A lone tyrosine stands among the methionines, leucines and charged side chains of a largely helical site on a bacterial universal stress protein. That site is the target for a minibinder of 90 residues.

Target sequence: MLPFYNKILVTTDLTPNSEFAFKHAVMLGRRNDAKIYLLHVLPQVDSTMRNYISSMLGEKQLKELEQNNMEKARKEMEQEIDDFAKKELANFPEDLARFAGTEVAVGHPVIKILETAKRLDVDLIVMGTHGKGIIEQAFLGSVAEKVLKKSTWPVFVVPLPK

Starting binder: SNEEFFALMRRVLEALVRAWNNGLSIKEELEEVIEEEGADEEERRLVREIARVARRDKRRGKSLRQILAAAVDLLFGFFFYNLPKIQRRQ

Folding the sequences together gives this model.
Amino acid sequence: MLPFYNKILVTTDLTPNSEFAFKHAVMLGRRNDAKIYLLHVLPQVDSTMRNYISSMLGEKQLKELEQNNMEKARKEMEQEIDDFAKKELANFPEDLARFAGTEVAVGHPVIKILETAKRLDVDLIVMGTHGKGIIEQAFLGSVAEKVLKKSTWPVFVVPLPK
Amino acid sequence: SNEEFFALMRRVLEALVRAWNNGLSIKEELEEVIEEEGADEEERRLVREIARVARRDKRRGKSLRQILAAAVDLLFGFFFYNLPKIQRRQ
């Protein structure tokens, strides 16, 4: 049996370049009638620094600050989708309807991408070639490279302008 | 690097505690952190904003805990959205 794609996970670094990956995800979703889930992974503050902050503020207040930043990331993802939709999908409401959800995780990006892909039972991961901080010399960003090495799902890698 | 930014975070929070406990100028103590850590232009703007907010909050009668929480919130915002320091001018 040939493969098909019913669920697509798209990773975003919350930069304007994410729209290039969104365009490919839209076309894959249109051709396959696939649901599209977006994921952003917030980096984790290391345990030493987290413990230091907790000793000053208490665990309750630290958790609140962490939750606030997760909410900010979710709102930025929703704004990215809205901006993209107004720009590219104004005449295609069925394409917009395939964006089935947003996910924000805190932790190591490679681990969280693969965990989310498994939890959502996706058929395909879509990601850009580079994330933040990639300059001229890297062929692939370290997150994309490690996801490719470890993934048991197909990975669609979108070249991003840099 | 992340480790360098975590060092900056720690130094900023320590400077706020030191200024509070010893009646020192928040502005002067945080300018010293900027110089000691070799903070880049983006980090300098961040630390100066932290100083501005902390001074405002102190004038408003906020506690040290409240001032530190506001500083952590700004540091988290920078860490989560500005890890690629080179791309900050978007």
């Amino acid at each position: 049996m040939l493969p098909f794609y019913n669920k697509i996970l798209v990773t975003t670094d919350l930069t304007p370049n994410s729209e290039f990956a969104f365009k490919h995800a839209v076309m894959l979703g249109r051709r396959n009638d696939a649901k599209i889930y977006l994921l952003h992974v917030l980096p984790q503050v290391d345990s030493t620094m987290r413990n230091y902050i907790s000793s000053m503020l208490g665990e309750k207040q630290l958790k609140e600050l962490e939750q606030n930043n997760m909410e900010k990331a979710r709102k930025e993802m929703e704004q990215e989708i809205d901006d993209f939709a107004k720009k590219e999908l104004a005449n295609f409401p069925e394409d917009l309807a395939r964006f089935a959800g947003t996910e924000v995780a805190v932790g190591h990006p490679v681990i969280k991408i693969l965990e989310t892909a498994k939890r959502l039972d996706v058929d395909l991961i879509v990601m850009g070639t580079h994330g933040k901080g990639i300059i001229e010399q890297a062929f692939l960003g370290s997150v994309a490279e490690k996801v490719l090495k470890k993934s048991t799902w197909p990975v669609f890698v979108v070249p991003l302008p840099k | 690097s992340n480790e360098e930014f975590f060092a900056l975070m720690r130094r900023v929070l320590e400077a706020l505690v030191r200024a509070w406990n010893n009646g020192l100028s928040i502005k002067e103590e945080l300018e010293e952190v900027i110089e000691e850590e070799g903070a880049d232009e983006e980090e300098r703007r961040l630390v100066r904003e932290i100083a501005r907010v902390a001074r405002r909050d102190k004038r408003r009668g906020k506690s040290l805990r409240q001032i530190l929480a506001a500083a952590v919130d700004l540091l988290f915002g920078f860490f989560f959205y500005n890890l690629p320091k080179i791309q900050r001018r978007q």

Every verdict on binding comes from a prediction of the interface, so structures and outcomes alike are computed rather than measured.

At the start, binder helix 1 lies against target Val45, Asp46, Met49, Tyr52 and Met56. Binder helix 4 runs from target Leu57, across Ile53 and Leu65, to Pro43 and Lys72. Each candidate adds substitutions to the parent sequence, meaning the best design so far, and is compared with it. Substitutions carry forward only when a candidate becomes the parent.

## Candidate 1

Should you prioritize F6H/R65V/L83F when choosing binders to make?

Result: No, predicted binding falls. The binder adopts a different pose. Its Arg65 hydrogen-bonds to the backbone of target Leu57, which a valine side chain cannot do, and Val65 instead meets target Val45, Leu62 and Glu66. Binder position 6 trades target Val45 and Asp46 for a hydrogen bond to Tyr52.

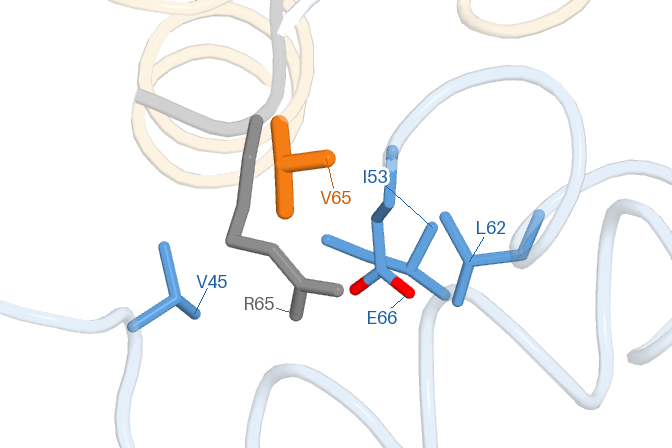
R65V near target Val45, Leu62 and Glu66, with the old binder laid onto the new pose, the old side chain gray, the new one orange and target residues blue. Each close-up shows one of several predicted models, with close polar atoms joined by dashes; the text follows the consensus of the predictions, so the two can differ.

## Candidate 2

Does L13A/F76S/F80A help or harm binding?

Result: It harms predicted binding badly. No reliable pose emerges. In the parent, binder Leu13 covers target Tyr52 and Met56, Phe76 nestles among target Val45, Ile53, Leu62 and Leu65, and Phe80 meets target Leu42, Pro43 and Asn69. Shrinking them all probably removes too much hydrophobic surface.

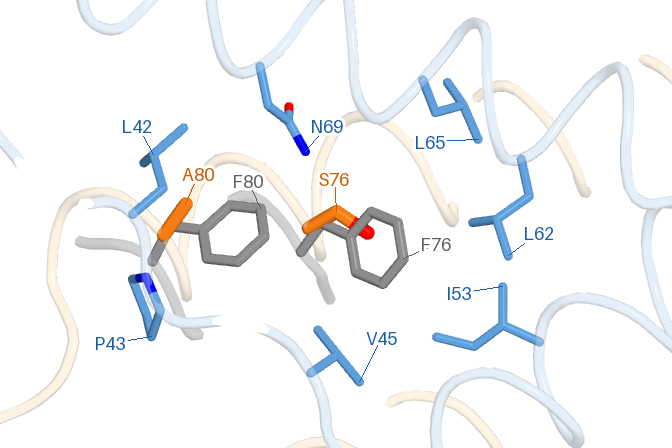
F80A and F76S with target Leu42, Pro43, Ile53 and Leu65.

## Candidate 3

In what direction, if any, does L13F/G77S move binding?

Result: Predicted binding stays about level, and the parent is kept. Binder Phe13 rests on target Tyr52 and Met56 as leucine does, while Ser77 only grazes target Asn69 and Lys72. One nonpolar side chain seems able to replace the other at binder position 13.

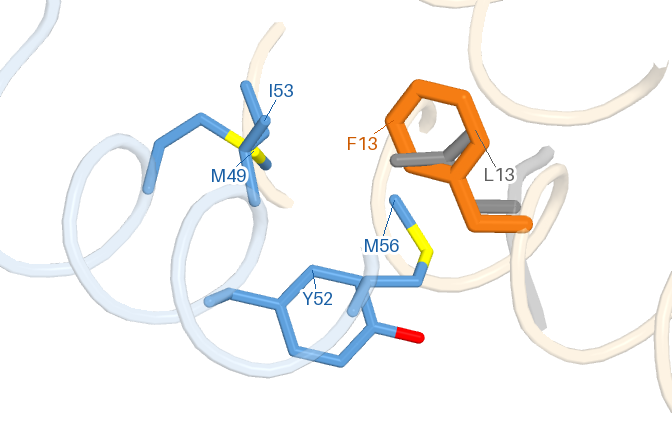
L13F with target Tyr52 and Met56.

## Candidate 4

Does L13Y/E14G deserve priority?

Result: No, modelled binding drops sharply. The binder cannot be placed with confidence. Since phenylalanine is tolerated at binder position 13, tyrosine's hydroxyl may be costly to bury near target Met56. Binder Glu14 hardly reaches the target, but glycine there could also loosen the helix.

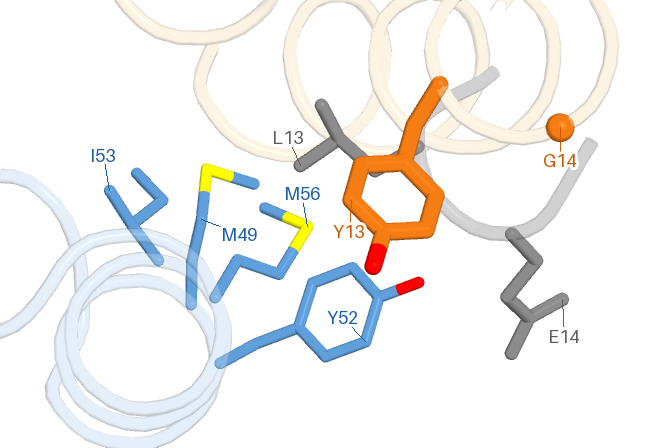
L13Y and E14G with target Tyr52 and Met56.

## Candidate 5

Is R65Y/G77L/F79A a help or a harm?

Result: A large harm to computed binding. With the pose uncertain, the parent offers the only clues. The binder gives up the arginine that bonds to target Leu57 and the ring that covers target Pro43, Gln44 and Val45, while its new Leu77 may crowd target Asn69.

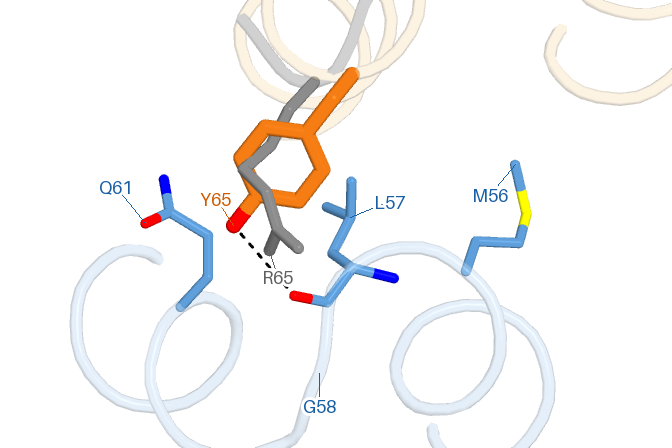
R65Y with target Leu57 and Gln61.

## Candidate 6

Which way, if any, does R65Y/D73W/Y81H send binding?

Result: Far downward, in the prediction. No dependable pose is found. Tryptophan cannot keep binder Asp73's salt bridge to target Lys72. Also replaced are binder Arg65 and Tyr81, the latter lying against target Leu14 and Lys72, so the cause cannot be narrowed down.

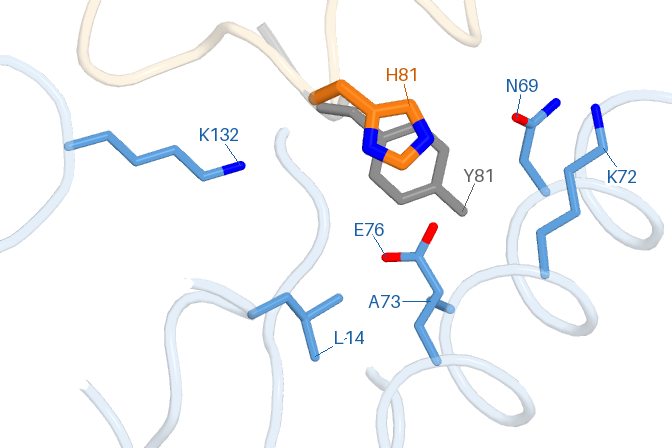
Y81H laid onto the earlier design's pose, with target Leu14, Lys72 and Ala73.

## Candidate 7

Should R10M/Y81M go to the front of the queue?

Result: No, expected binding falls steeply. Binder Met10 keeps target Met49 but lets go of Tyr52. Binder Met81 touches target Lys72 and Glu76, without the tyrosine's contact with target Leu14 or its hydrogen bonds to Ala73 and Lys132. Nonpolar contact alone may be too little here.

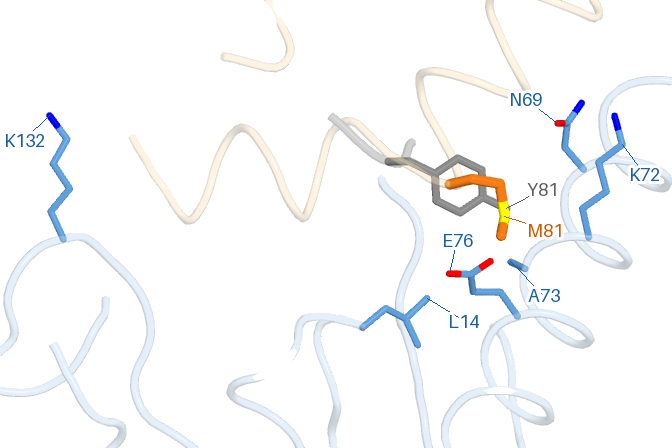
Y81M with target Leu14, Lys72 and Glu76.

## Candidate 8

Put plainly, does R65M/P84D help or harm?

Result: It harms modelled binding. The pose changes, with binder position 65 leaving target Leu57 for Val45, Leu62 and Glu66, while binder position 84 has no lasting contact either way. Methionine is long but cannot donate arginine's hydrogen bond, which may help fix the binder's position.

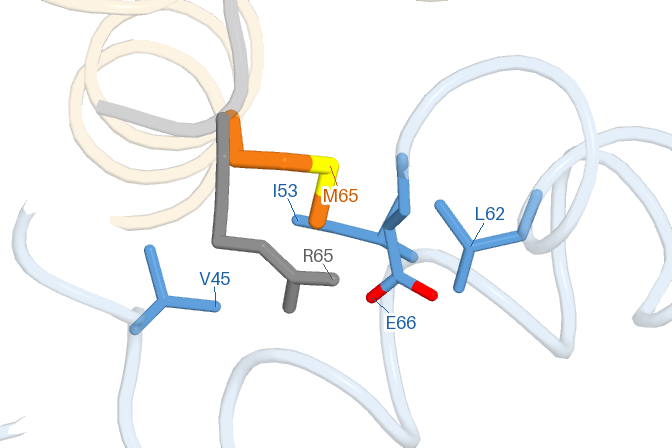
R65M near target Val45, Leu62 and Glu66, with the old binder laid onto the new pose.

## Candidate 9

Where does binding go with R10K/F79E/Q87K?

Result: Predicted binding goes down. Binder Lys10 retains target Tyr52 but not Met49, and binder Lys87 finds no steady partner. Binder Glu79 loses the target's Pro43 to Val45 loop, whose largely nonpolar surface probably suits a ring better than a charge.

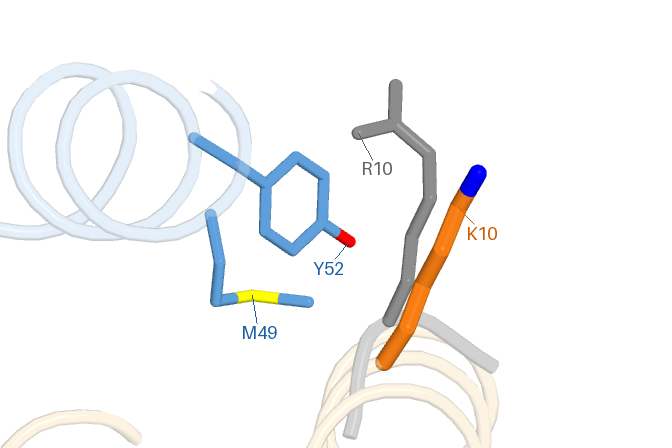
R10K with target Met49 and Tyr52.

## Candidate 10

Is F76H/F80I/P84E worth prioritizing?

Result: No, computed binding is far weaker. The binder has no trustworthy placement. Its His76 would bring polar atoms among target Val45, Ile53 and Leu65, and its branched Ile80 may fit against target Pro43 less well than a flat ring.

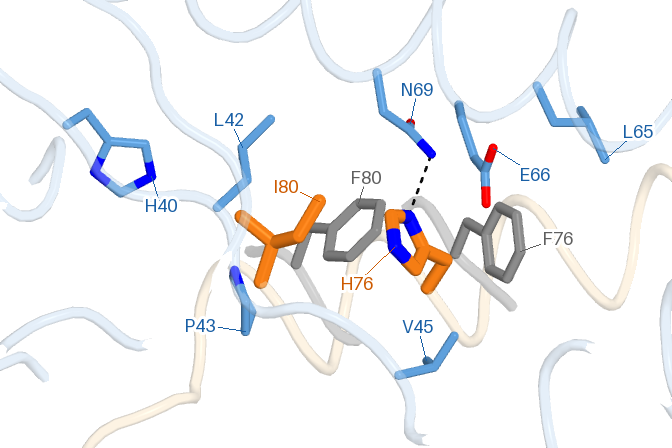
F76H and F80I with target Pro43, Val45 and Leu65.

## Candidate 11

Does binding benefit or suffer from E14L/F80Y?

Result: It is predicted to suffer greatly. Binder Tyr80 keeps target Leu42, Pro43 and Asn69 and adds a hydrogen bond to the Pro43 backbone, while binder position 14 still just brushes target Tyr52. Binder Tyr81 loses its bond to target Ala73, but the contacts do not explain so large a fall.

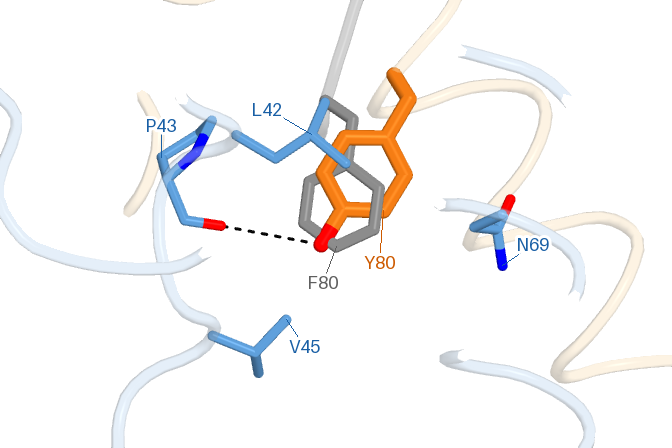
F80Y with target Leu42, Pro43 and Asn69.

## Candidate 12

Does F6Y/A69M/F79A move binding up, down or nowhere?

Result: Down, as modelled. Binder Tyr6 adds target Met49 and binder Met69 adds target Gln61, but the binder's small Ala79 no longer holds the target's Pro43 loop. Binder Phe80 and Tyr81 also shed contacts, and these losses appear to outweigh the additions.

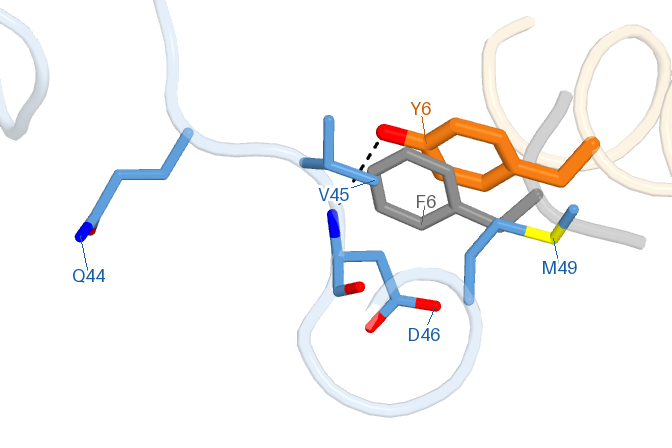
F6Y with target Val45, Asp46 and Met49.

## Candidate 13

Should you favor making R10Q/F76M/L83K?

Result: No, expected binding declines. The pose shifts, and binder Met76 touches target Leu65 and Glu66 while missing Val45, Ile53 and Leu62. A flexible chain probably fills this hollow less well than a ring. Binder Gln10 also loses target Met49, though binder Lys83 reaches target Ile135.

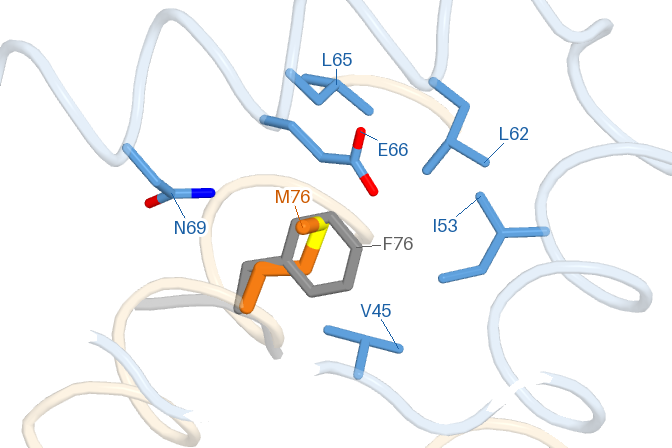
F76M with target Ile53, Leu65 and Glu66.

## Candidate 14

Is R65N/F76Q helpful or harmful?

Result: Very harmful to predicted binding. No convincing pose remains. Binder Asn65 is probably too short to bond to the backbone of target Leu57, and binder Gln76 would put a polar amide into the target's hydrophobic hollow.

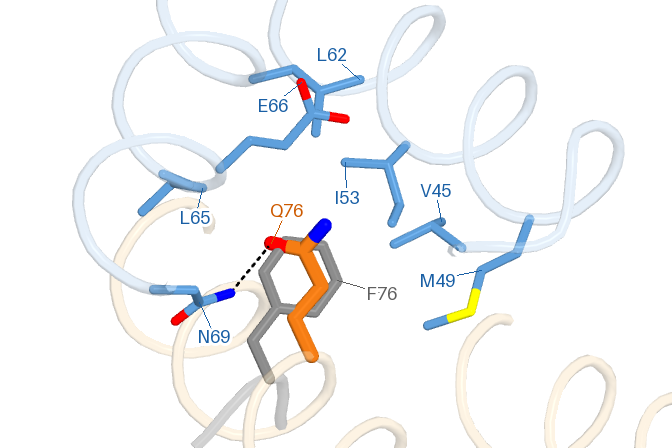
F76Q with target Val45, Ile53, Leu62 and Leu65.

## Candidate 15

In which direction, if any, does E37M/L75Q/F80W shift binding?

Result: Upward in the prediction, and this becomes the parent sequence. Binder Trp80 keeps target Leu42 and Asn69, extends to Val45, Met70 and Ala73, and hydrogen-bonds to the Pro43 backbone. Tyrosine makes that bond too in a much poorer candidate, so the indole's wider reach is the likelier explanation. Binder Met37 and Gln75 have no stable target contact, but could contribute indirectly.

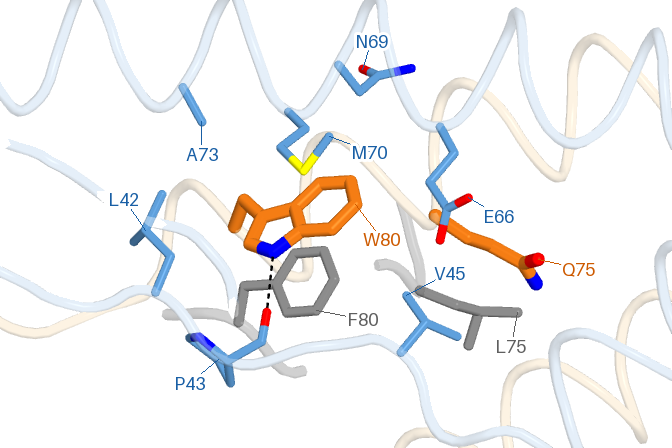
F80W and L75Q with target Pro43, Met70 and Ala73.

## Candidate 16

Does E14L/V72W/Q87Y merit priority?

Result: No, modelled binding falls far below the new parent's. The pose becomes unreliable. In the parent, binder Val72 sits between target Ile53, Leu57 and Leu65, where tryptophan is probably too bulky, though the other substitutions may share the blame.

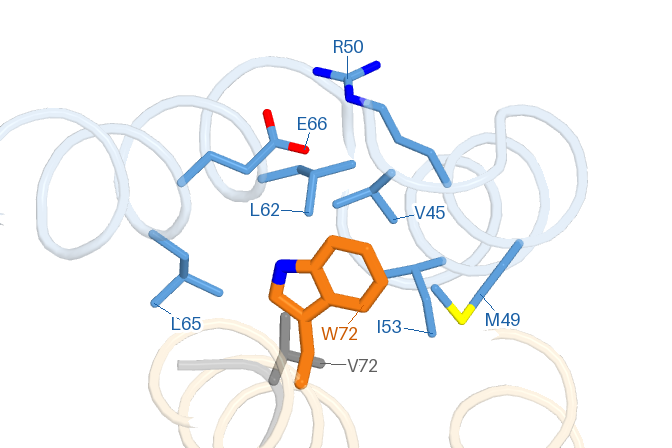
V72W with target Ile53, Leu62 and Leu65.

## Candidate 17

Does Y81R/N82I help or hurt?

Result: It helps predicted binding, and this becomes the parent sequence. Where binder Tyr81 merely leans on target Glu76, Arg81 forms a salt bridge with it and touches target Ala73. Binder Arg88 gains target Leu14 and a salt bridge to Glu80. Positive charge seems to suit this acidic patch, although binder Ile82, without a steady contact of its own, may also matter.

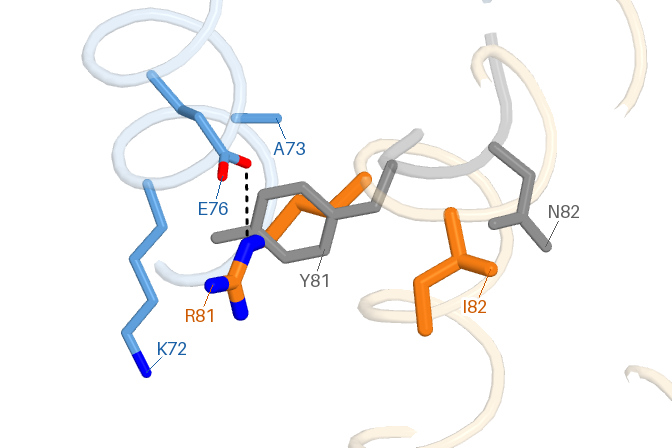
Y81R and N82I with target Lys72, Ala73 and Glu76.

## Candidate 18

Which way, if at all, does R65L/F79V take binding?

Result: Computed binding goes steeply downward. The binder's placement is left in doubt. Its Leu65 cannot make arginine's hydrogen bonds to target Leu57 and Gln61, and its Val79 is probably too small to cover the target's Pro43 loop.

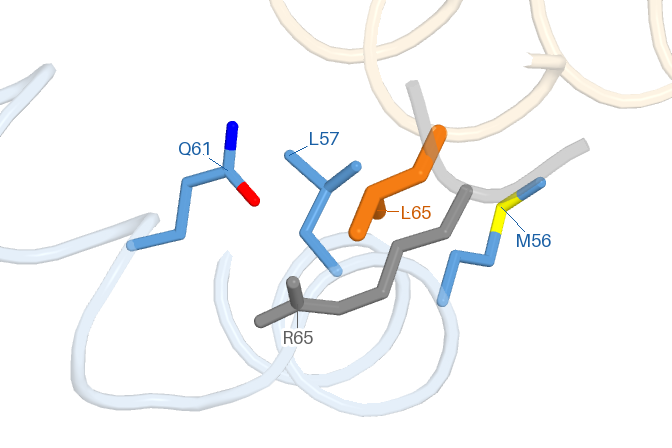
R65L with target Met56, Leu57 and Gln61.

## The best design

Candidate 17 is the best overall, carrying E37M/L75Q/F80W/Y81R/N82I. Its predicted binding is far better than the starting binder's, and its interface is modelled with confidence.

Final sequence: SNEEFFALMRRVLEALVRAWNNGLSIKEELEEVIEEMGADEEERRLVREIARVARRDKRRGKSLRQILAAAVDLQFGFFWRILPKIQRRQ

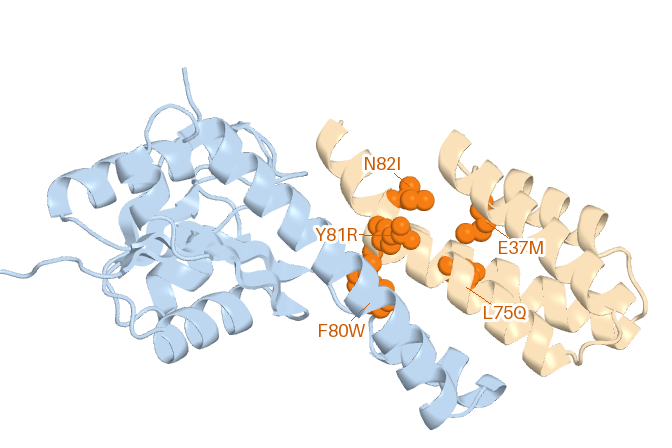
The whole final complex, with the target pale blue, the binder pale orange and side chains that differ from the start as orange spheres.

## What this target wants

The predictions favor a hydrophobic face on binder helix 4 with polar anchors at its ends. Compact Val72 and aromatic Phe76 sit against target Ile53 and Leu65, binder Phe79 covers the target's Pro43 loop, and binder Trp80 reaches target Met70 and Ala73. At one end, binder Arg65 hydrogen-bonds to target Leu57 and Gln61. At the other, binder Arg81, Lys85 and Arg88 pair with the patch formed by target Glu76 and Glu80. Helix 1 adds binder Phe6, Met9, Arg10 and a leucine or phenylalanine at position 13.

Because substitutions always come in groups here, lessons about single positions are inferences. On that footing, the predictions argue against replacing binder Arg65, placing small or polar residues at 76 or 79, shrinking 80, crowding 72 with a large ring, or combining tyrosine at 13 with glycine at 14.